# Designing a minibinder for a Sphingopyxis HutD-family protein

The target is a HutD-family protein from Sphingopyxis.

Target sequence: MTGIRLLRANGRKARPWRNGGGTTSDVAIYPVGAGDDDFLWRASIATIASAGPFSTFAGVDRLLLLLEGTLDLTIDGPGDRRLRPGDPALAFAGETAVTAAPRDGPVRVLNIMVRRAAMRAELDRCTLVAPGTANATLLFATERTTVRQAAKAFDLEPYDALLIDAGHLGELDIEPPVVAASLFDTC

Starting binder sequence: MKKKISLEEFDRELEEIRKKNKNFRGFLIAAAALLGQQKGEPEYAARFDKIVREEIERRKKEKKR

This is the structural model for those sequences.
């Protein structure tokens, strides 16, 4: 399928962390086939089960959105933060030292990473999306959602995503709201 | 498996990629792959960032600005 891809949560492979403190699964990676060291942008879900540091990523900007649970963060610079579902995404540089601690059991987060020299990302919660200049738009469902574009409808289960390439984004009606990540080239 | 190259060689390979790729997106993909061969390590990431920013500025000047 060209231009619009349905990315089912049910098909993802969760990878345990080396320290056993959590898991990560990829929602989408660009370019297709990229890994941890050669992506231009990446969206992933992590389950964080125990306290520990985040990995660092030189030249990467991150957006972190809490999906489930309560997460305490210690961030070099700003200091302590507490995140809950419904809070805005936290933006930070991939070089920043961050320690995370789940407060009341395991937490789940959506993590958007971009190569800062090449791209930037925005996260919004939306029921409408209009055509724009984004290189790609990732719609991420937190609950069962229908996304409509023209005569087509896409039914998303929780944590399914819809990835729409530039030039294929028309006007969307979305019910109930989704998380929309818009990925822009810096040029 | 590609082994780690010197920063000077990395700069030269990045410049070759820039010259070979007229399309900015193609340049980014190829340059990111080269950076990935160096495991994204900080000194290489900084060189990647530099050439990308320079190329963005060069393309902005070539457009009516």
């Amino acid at each position: 399928m060209t231009g619009i891809r349905l990315l089912r949560a049910n098909g993802r492979k969760a990878r345990p962390w080396r320290n056993g403190g959590g898991t990560t699964s990829d929602v989408a990676i660009y370019p297709v086939g990229a890994g941890d060291d050669d992506f231009l942008w990446r969206a992933s879900i992590a389950t964080i089960a125990s306290a520990g540091p985040f990995s660092t990523f030189a030249g990467v900007d991150r957006l972190l959105l809490l999906l489930e649970g309560t997460l305490d963060l210690t961030i070099d610079g700003p200091g302590d933060r507490r995140l809950r579902p419904g809070d805005p995404a936290l933006a930070f540089a991939g070089e920043t030292a961050v320690t995370a601690a789940p407060r009341d059991g395991p937490v789940r987060v959506l993590n958007i990473m971009v190569r800062r020299a090449a791209m930037r990302a925005e996260l919004d919660r939306c029921t409408l999306v209009a055509p724009g200049t984004a290189n790609a738009t990732l719609l991420f469902a937190t609950e069962r959602t229908t996304v409509r574009q023209a005569a087509k409808a896409f039914d998303l289960e929780p944590y399914d995503a819809l990835l729409i390439d530039a030039g294929h984004l028309g006007e969307l009606d979305i019910e109930p709201p989704v998380v929309a990540a818009s990925l822009f080239d810096t040029c | 498996m590609k082994k780690k190259i010197s920063l000077e060689e990395f700069d030269r390979e990045l410049e070759e990629i820039r010259k070979k790729n007229k399309n900015f997106r193609g340049f980014l993909i190829a340059a990111a792959a080269l950076l990935g061969q160096q495991k994204g390590e900080p000194e290489y990431a900084a060189r990647f960032d530099k050439i990308v920013r320079e190329e963005i500025e060069r393309r902005k000047k070539e457009k009516k600005r």

Every structure and binding outcome here is computed rather than measured.

## 1. How does Phe24 to Asn, in the binder's second helix, affect binding?

It is expected to hurt. Phe24 rests against target Cys187, which the smaller, polar Asn only grazes. Binder Lys60 reaches that cysteine, but binder Arg25 loses its packing on target Tyr30 and its salt bridge to target Asp185.

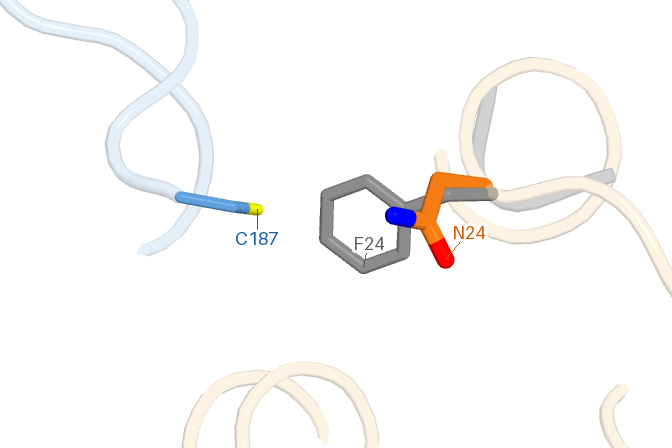
Phe24 to Asn beside target Cys187, with the old side chain gray, the new one orange and target residues blue. Throughout, dashed lines are the polar contacts of just the one model drawn; the description keeps to bonds found in a majority of the models.

## 2. What about Arg25 to Met, the next binder position?

This mutant is a poorer predicted binder. Met lies against target Tyr30 and Asp185, but cannot reproduce arginine's hydrogen bond to the first or salt bridge to the second. Extra packing from binder Phe24 and Ile29 apparently does not compensate.

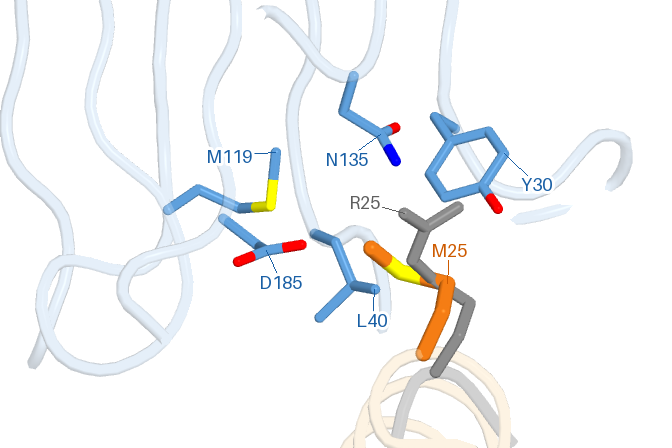
Arg25 to Met near target Tyr30, Asn135 and Asp185.

## 3. What happens with Ile56 to Leu in the binder's third helix?

Predicted binding diminishes sharply. Both isomers sit against target Thr186 and Cys187, so the contacts do not explain the drop.

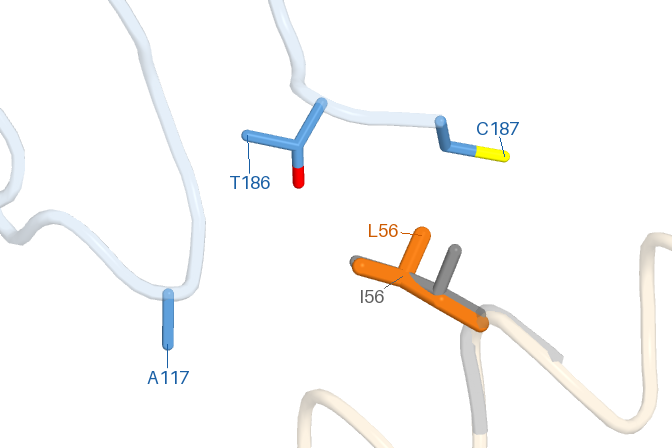
Ile56 to Leu beside target Thr186 and Cys187.

## 4. How do Ala32 to Asp and Leu35 to Val fare together in the binder's second helix?

The pair is expected to hurt badly. In the current lead, Ala32 meets target Leu40 and Leu35 meets target Arg115, whereas the mutant cannot be placed reliably. A charge against leucine or a shortened reach toward arginine could be responsible.

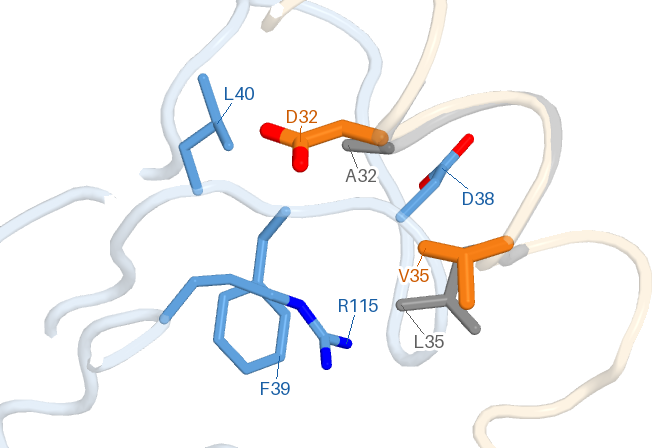
Ala32 to Asp and Leu35 to Val, overlaid on the current lead's pose near target Leu40 and Arg115.

## 5. What does Lys39 to Gly do in the binder's loop?

Predicted binding hardly changes. Either residue only brushes target Asp37, suggesting that lysine's positive charge contributes little despite the nearby acid.

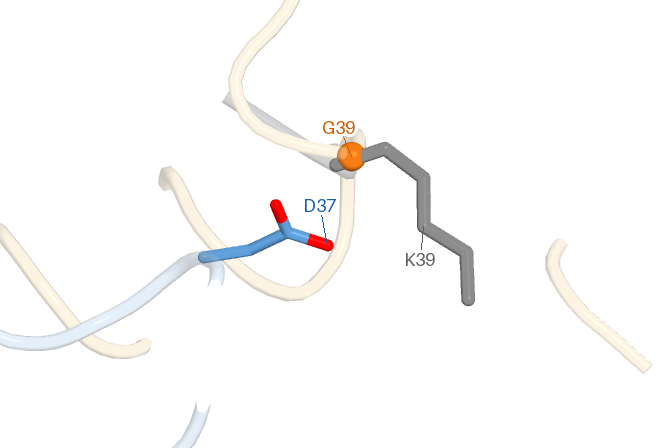
Lys39 to Gly near target Asp37.

## 6. What follows from Arg53 to Glu in the binder's third helix?

The substitution is predicted to diminish binding greatly. Arg53 makes only glancing contact with target Ala117, yet reversing its charge leaves no dependable model of the complex. So faint a contact cannot account for this.

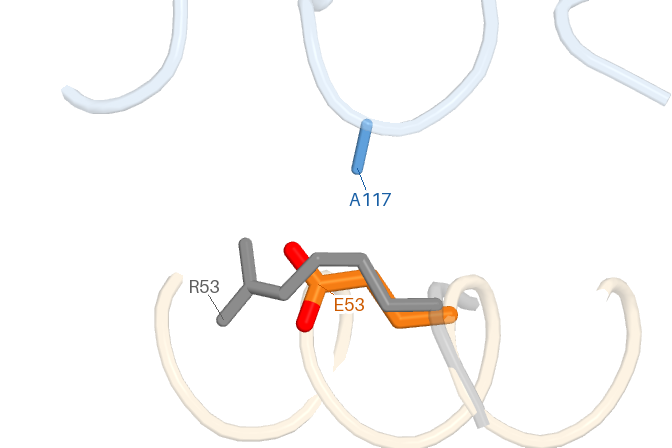
Arg53 to Glu near target Ala117.

## 7. How does the binder respond to Leu28 to Ala with Arg53 to Lys?

Predicted binding stays about level. In the second helix, Ala28 keeps leucine's contact with target Leu40 but loses target Ala118, which binder Phe24 picks up, perhaps compensating. Binder Ile29 also gains target Tyr30. Lys53 retains the positive charge without any lasting target contact. The current lead remains the starting design.

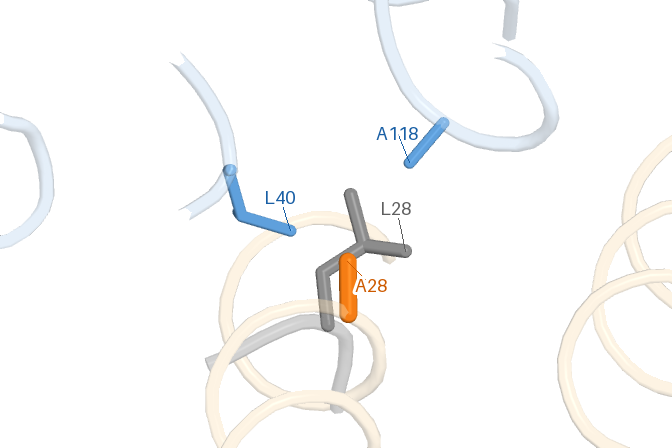
Leu28 to Ala beside target Leu40 and Ala118.

## 8. What is the effect of Ile29 to Thr in the binder's second helix?

This is a much poorer predicted binder. The smaller, polar Thr trades isoleucine's packing on target Pro31 for a hydrogen bond to target Tyr30. Some neighbors find new contacts, but binder Arg25, Leu28 and Leu35 lose their packing on target Tyr30, Leu40 and Arg115, respectively. Isoleucine's shape may help seat the whole helix.

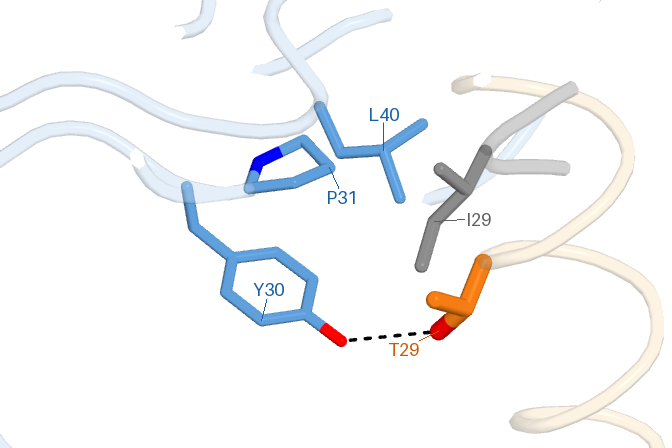
Ile29 to Thr near target Tyr30, Pro31 and Leu40.

## 9. How does Arg25 to Tyr change the binder?

It is expected to hurt considerably. Tyr lies against target Tyr30 and Asp185 and hydrogen-bonds to target Asn135 and Asp185. Arginine's salt bridge is gone, and a rigid ring may fit less well than a flexible chain, though the contacts alone do not explain so large a loss.

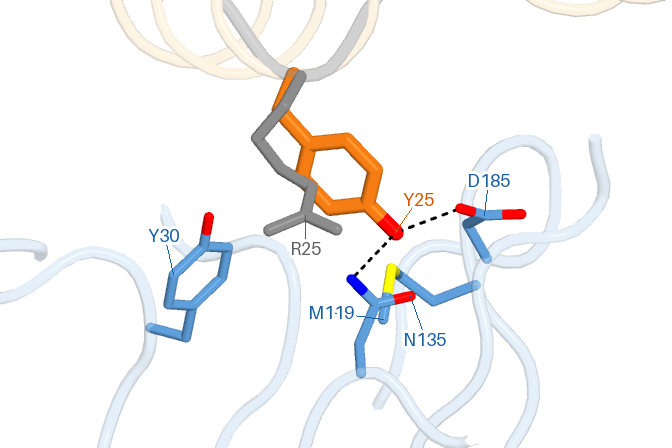
Arg25 to Tyr among target Tyr30, Asn135 and Asp185.

## 10. What happens when Phe24 to Asn is combined with Gly40 to Ala in the binder's loop?

The combination is predicted to boost binding, and it becomes the current lead. Gly40 only skims target Asp37 and Ala58, while Ala40 settles against Asp37. Binder Asn24 and Lys60 both rest on target Cys187, and Lys60 hydrogen-bonds to the backbone of target Thr186. Binder Arg25 loses its salt bridge to target Asp185.

Since Phe24 to Asn alone is expected to hurt, Ala40 appears to make the difference, perhaps by adding a methyl contact and stiffening the loop.

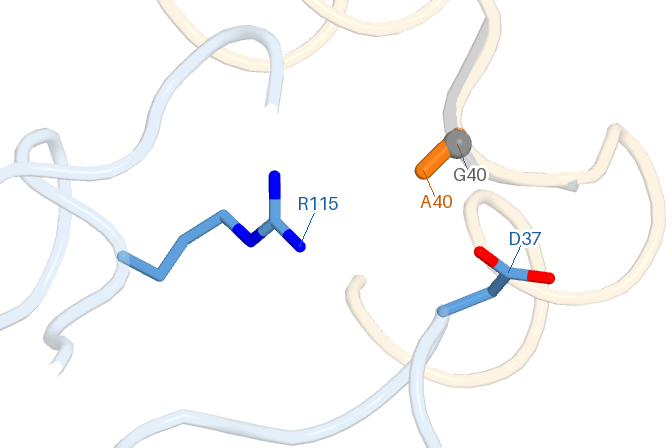
Gly40 to Ala near target Asp37 and Arg115.

## 11. How do Ile29 to Arg and Ala45 to Met affect the binder?

Together they make a far poorer predicted binder, with no reliable placement on the target. In the current lead, Ile29 sits on target Pro31, and Ala45, in the third helix, on target Ala58. Both replacements are longer and one is charged, so either could disturb a close fit.

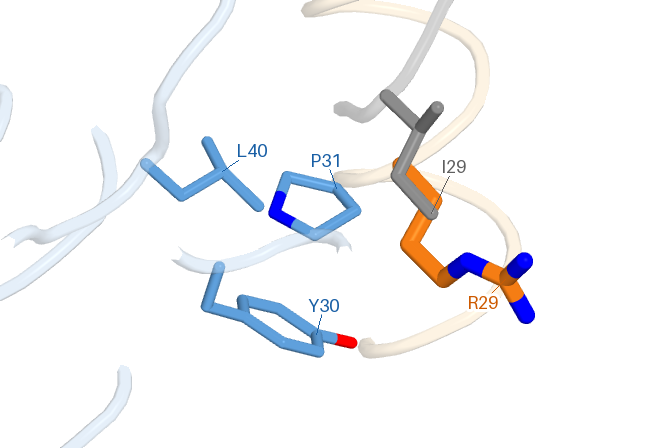
Ile29 to Arg near target Tyr30, Pro31 and Leu40.

## 12. What does Ile29 to Trp do to the binder?

Predicted binding falls steeply. Trp keeps the contact with target Pro31, and binder Arg25 regains its salt bridge. However, binder Asn24, Leu28 and Pro42 lose their packing on target Cys187, Leu40 and Ala58, respectively. The bulky ring probably shifts the binder, so nonpolar character alone seems insufficient here.

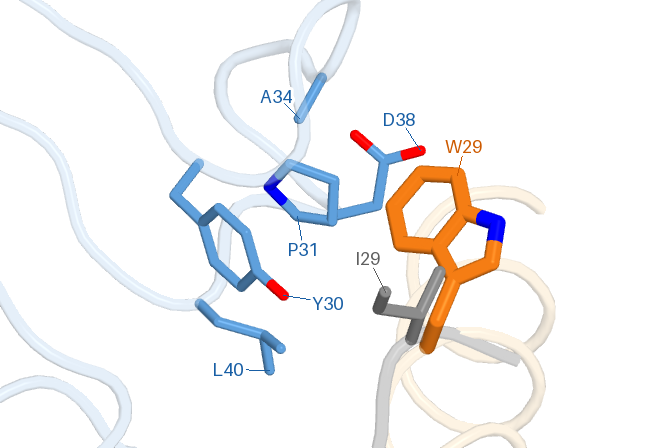
Ile29 to Trp near target Tyr30, Pro31 and Leu40.

## 13. What about Ala40 to Leu in the binder's loop?

This substitution is expected to hurt severely. Ala40 fits against target Asp37, but Leu yields no trustworthy model of the complex. The site may have room for a methyl group and little more.

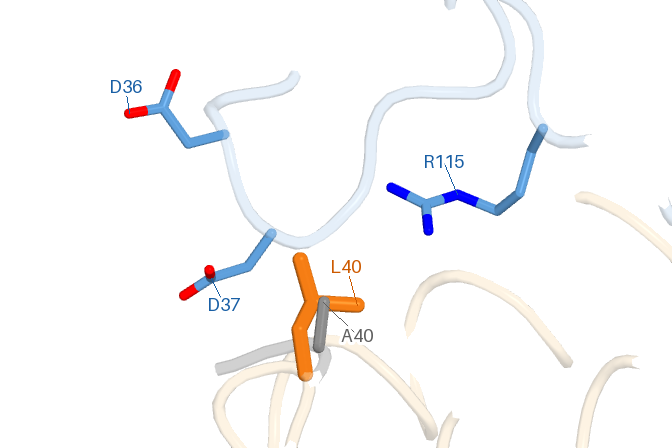
Ala40 to Leu near target Asp36, Asp37 and Arg115.

## 14. How do Asp49 to Thr and Val52 to Ile fare in the binder's third helix?

They are predicted to diminish binding. Both positions touch target Ala117 before and after, and binder Arg53 gains a contact with target Arg116. That meeting of positive charges might be unfavorable, but the contacts give no clear cause, and neither substitution can be singled out.

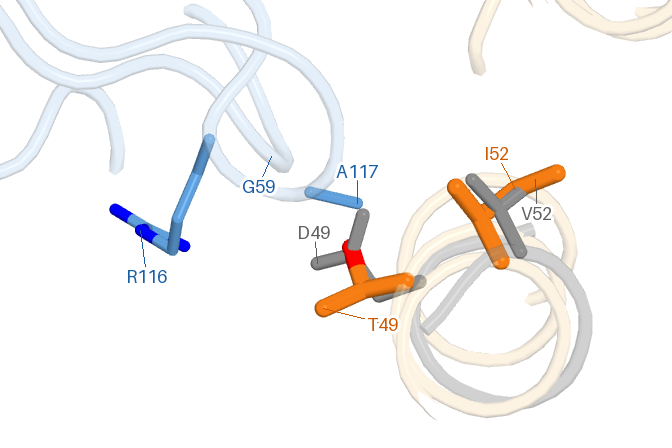
Asp49 to Thr and Val52 to Ile near target Arg116 and Ala117.

## 15. What does Leu35 to Val do to the binder on its own?

The result is a much poorer predicted binder. Leu35 lies against target Arg115, whereas the shorter Val only grazes that residue and target Asp37. Leucine's reach probably matters, and valine also favors helices less. This substitution could account for mutant 4, leaving the effect of binder Asp32 unknown.

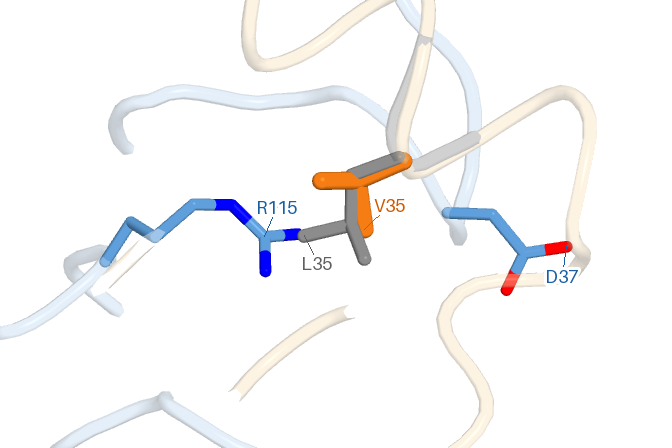
Leu35 to Val near target Asp37 and Arg115.

## 16. What comes of binder Ala32 to Lys together with Asp49 to Glu?

Predicted binding drops substantially. Lys32 keeps alanine's contact with target Leu40 and adds a salt bridge to target Asp185. Position 49 leaves target Ala117 to pack against and hydrogen-bond with target Tyr30. These contacts belong to a different binding orientation, so they are not simple additions to the old interface. Either substitution could drive the shift.

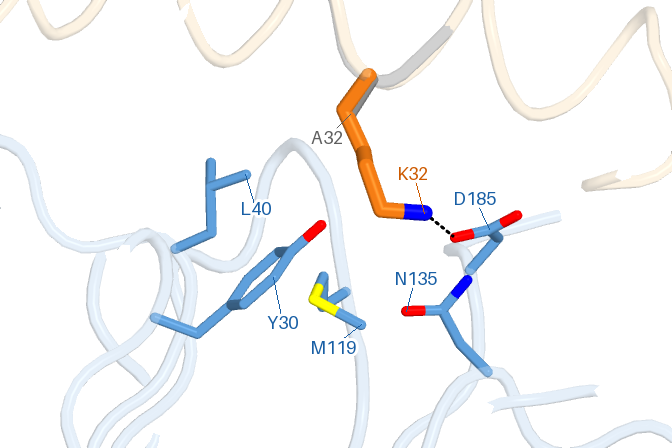
Ala32 to Lys, with the two binders overlaid, near target Tyr30, Leu40 and Asp185.

## 17. How does Arg25 to Met fare in a binder carrying Asn24 and Ala40?

Here it is expected to help, and the mutant becomes the current lead. Arg25 now makes only slight contact with target Tyr30. Met nestles against target Tyr30 and Asp185, and binder Ile29 also gains Tyr30. The contrast with mutant 2 probably reflects what is given up: there arginine holds a salt bridge, while here it has already lost it.

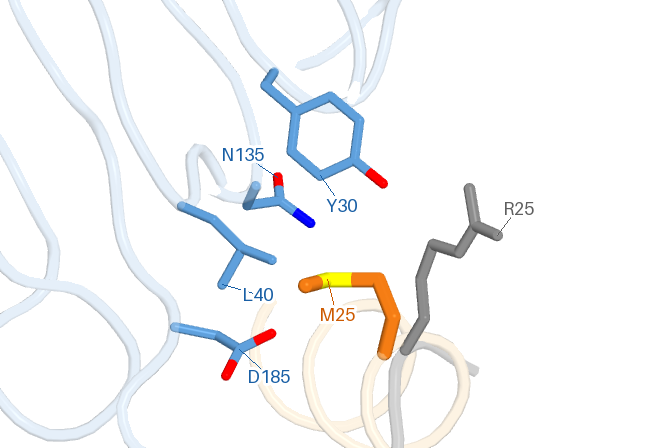
Arg25 to Met near target Tyr30, Asn135 and Asp185.

## 18. What is the effect of Ile56 to Ser on the binder?

Predicted binding is essentially unchanged, and the current lead stays. Ser exchanges packing on target Thr186 and Cys187 for a hydrogen bond to the Thr186 backbone. Binder Val52 and Arg59 gain target Ala118 and Cys187, respectively, while binder Phe48 loses target Ala117. These changes may offset one another.

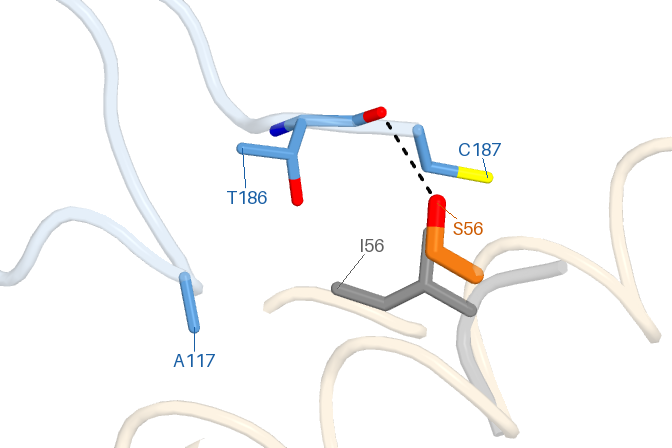
Ile56 to Ser beside target Thr186 and Cys187.

## What does this target want from a binder?

The best design is mutant 17, carrying Phe24 to Asn, Arg25 to Met and Gly40 to Ala. It is a better predicted binder than the start, with a confidently modelled interface.

Final binder sequence: MKKKISLEEFDRELEEIRKKNKNNMGFLIAAAALLGQQKAEPEYAARFDKIVREEIERRKKEKKR

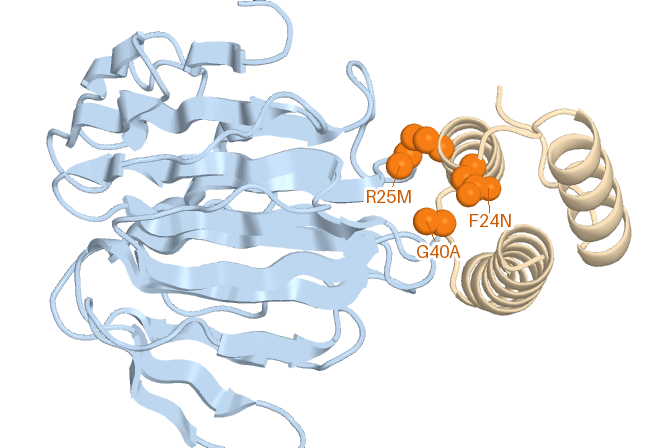
The final complex, with the target pale blue, the binder pale orange and side chains that differ from the start as orange spheres.

The predictions favor closely fitted, largely nonpolar contacts. In the binder's second helix, they favor Ile29 against target Tyr30 and Pro31, and Leu35 reaching target Arg115. Flexible Met25 suits target Tyr30 and Asp185 once arginine's salt bridge is absent. Binder Leu28 and Ala32 cover target Leu40, though Ala28 is tolerated alongside Lys53. In the loop, small Ala40 suits target Asp37, while the Lys39 side chain appears dispensable.

In the third helix, Pro42 and Ala45 meet target Ala58, and Phe48, Asp49, Val52 and Arg53 surround target Ala117. Binder Asn24, Ile56 and Lys60 hold the target's end at Thr186 and Cys187, with Ser an acceptable alternative at position 56.

The predictions disfavor binder Tyr25, Thr29, Trp29, Val35, Leu40, Glu53 and Leu56, as well as Asn24 in the otherwise unchanged starting design. Charged residues at binder position 32 fare poorly too, though they appear only in double mutants. A new hydrogen bond or salt bridge does not ensure better predicted binding, and a substitution's value can reverse when the rest of the binder changes.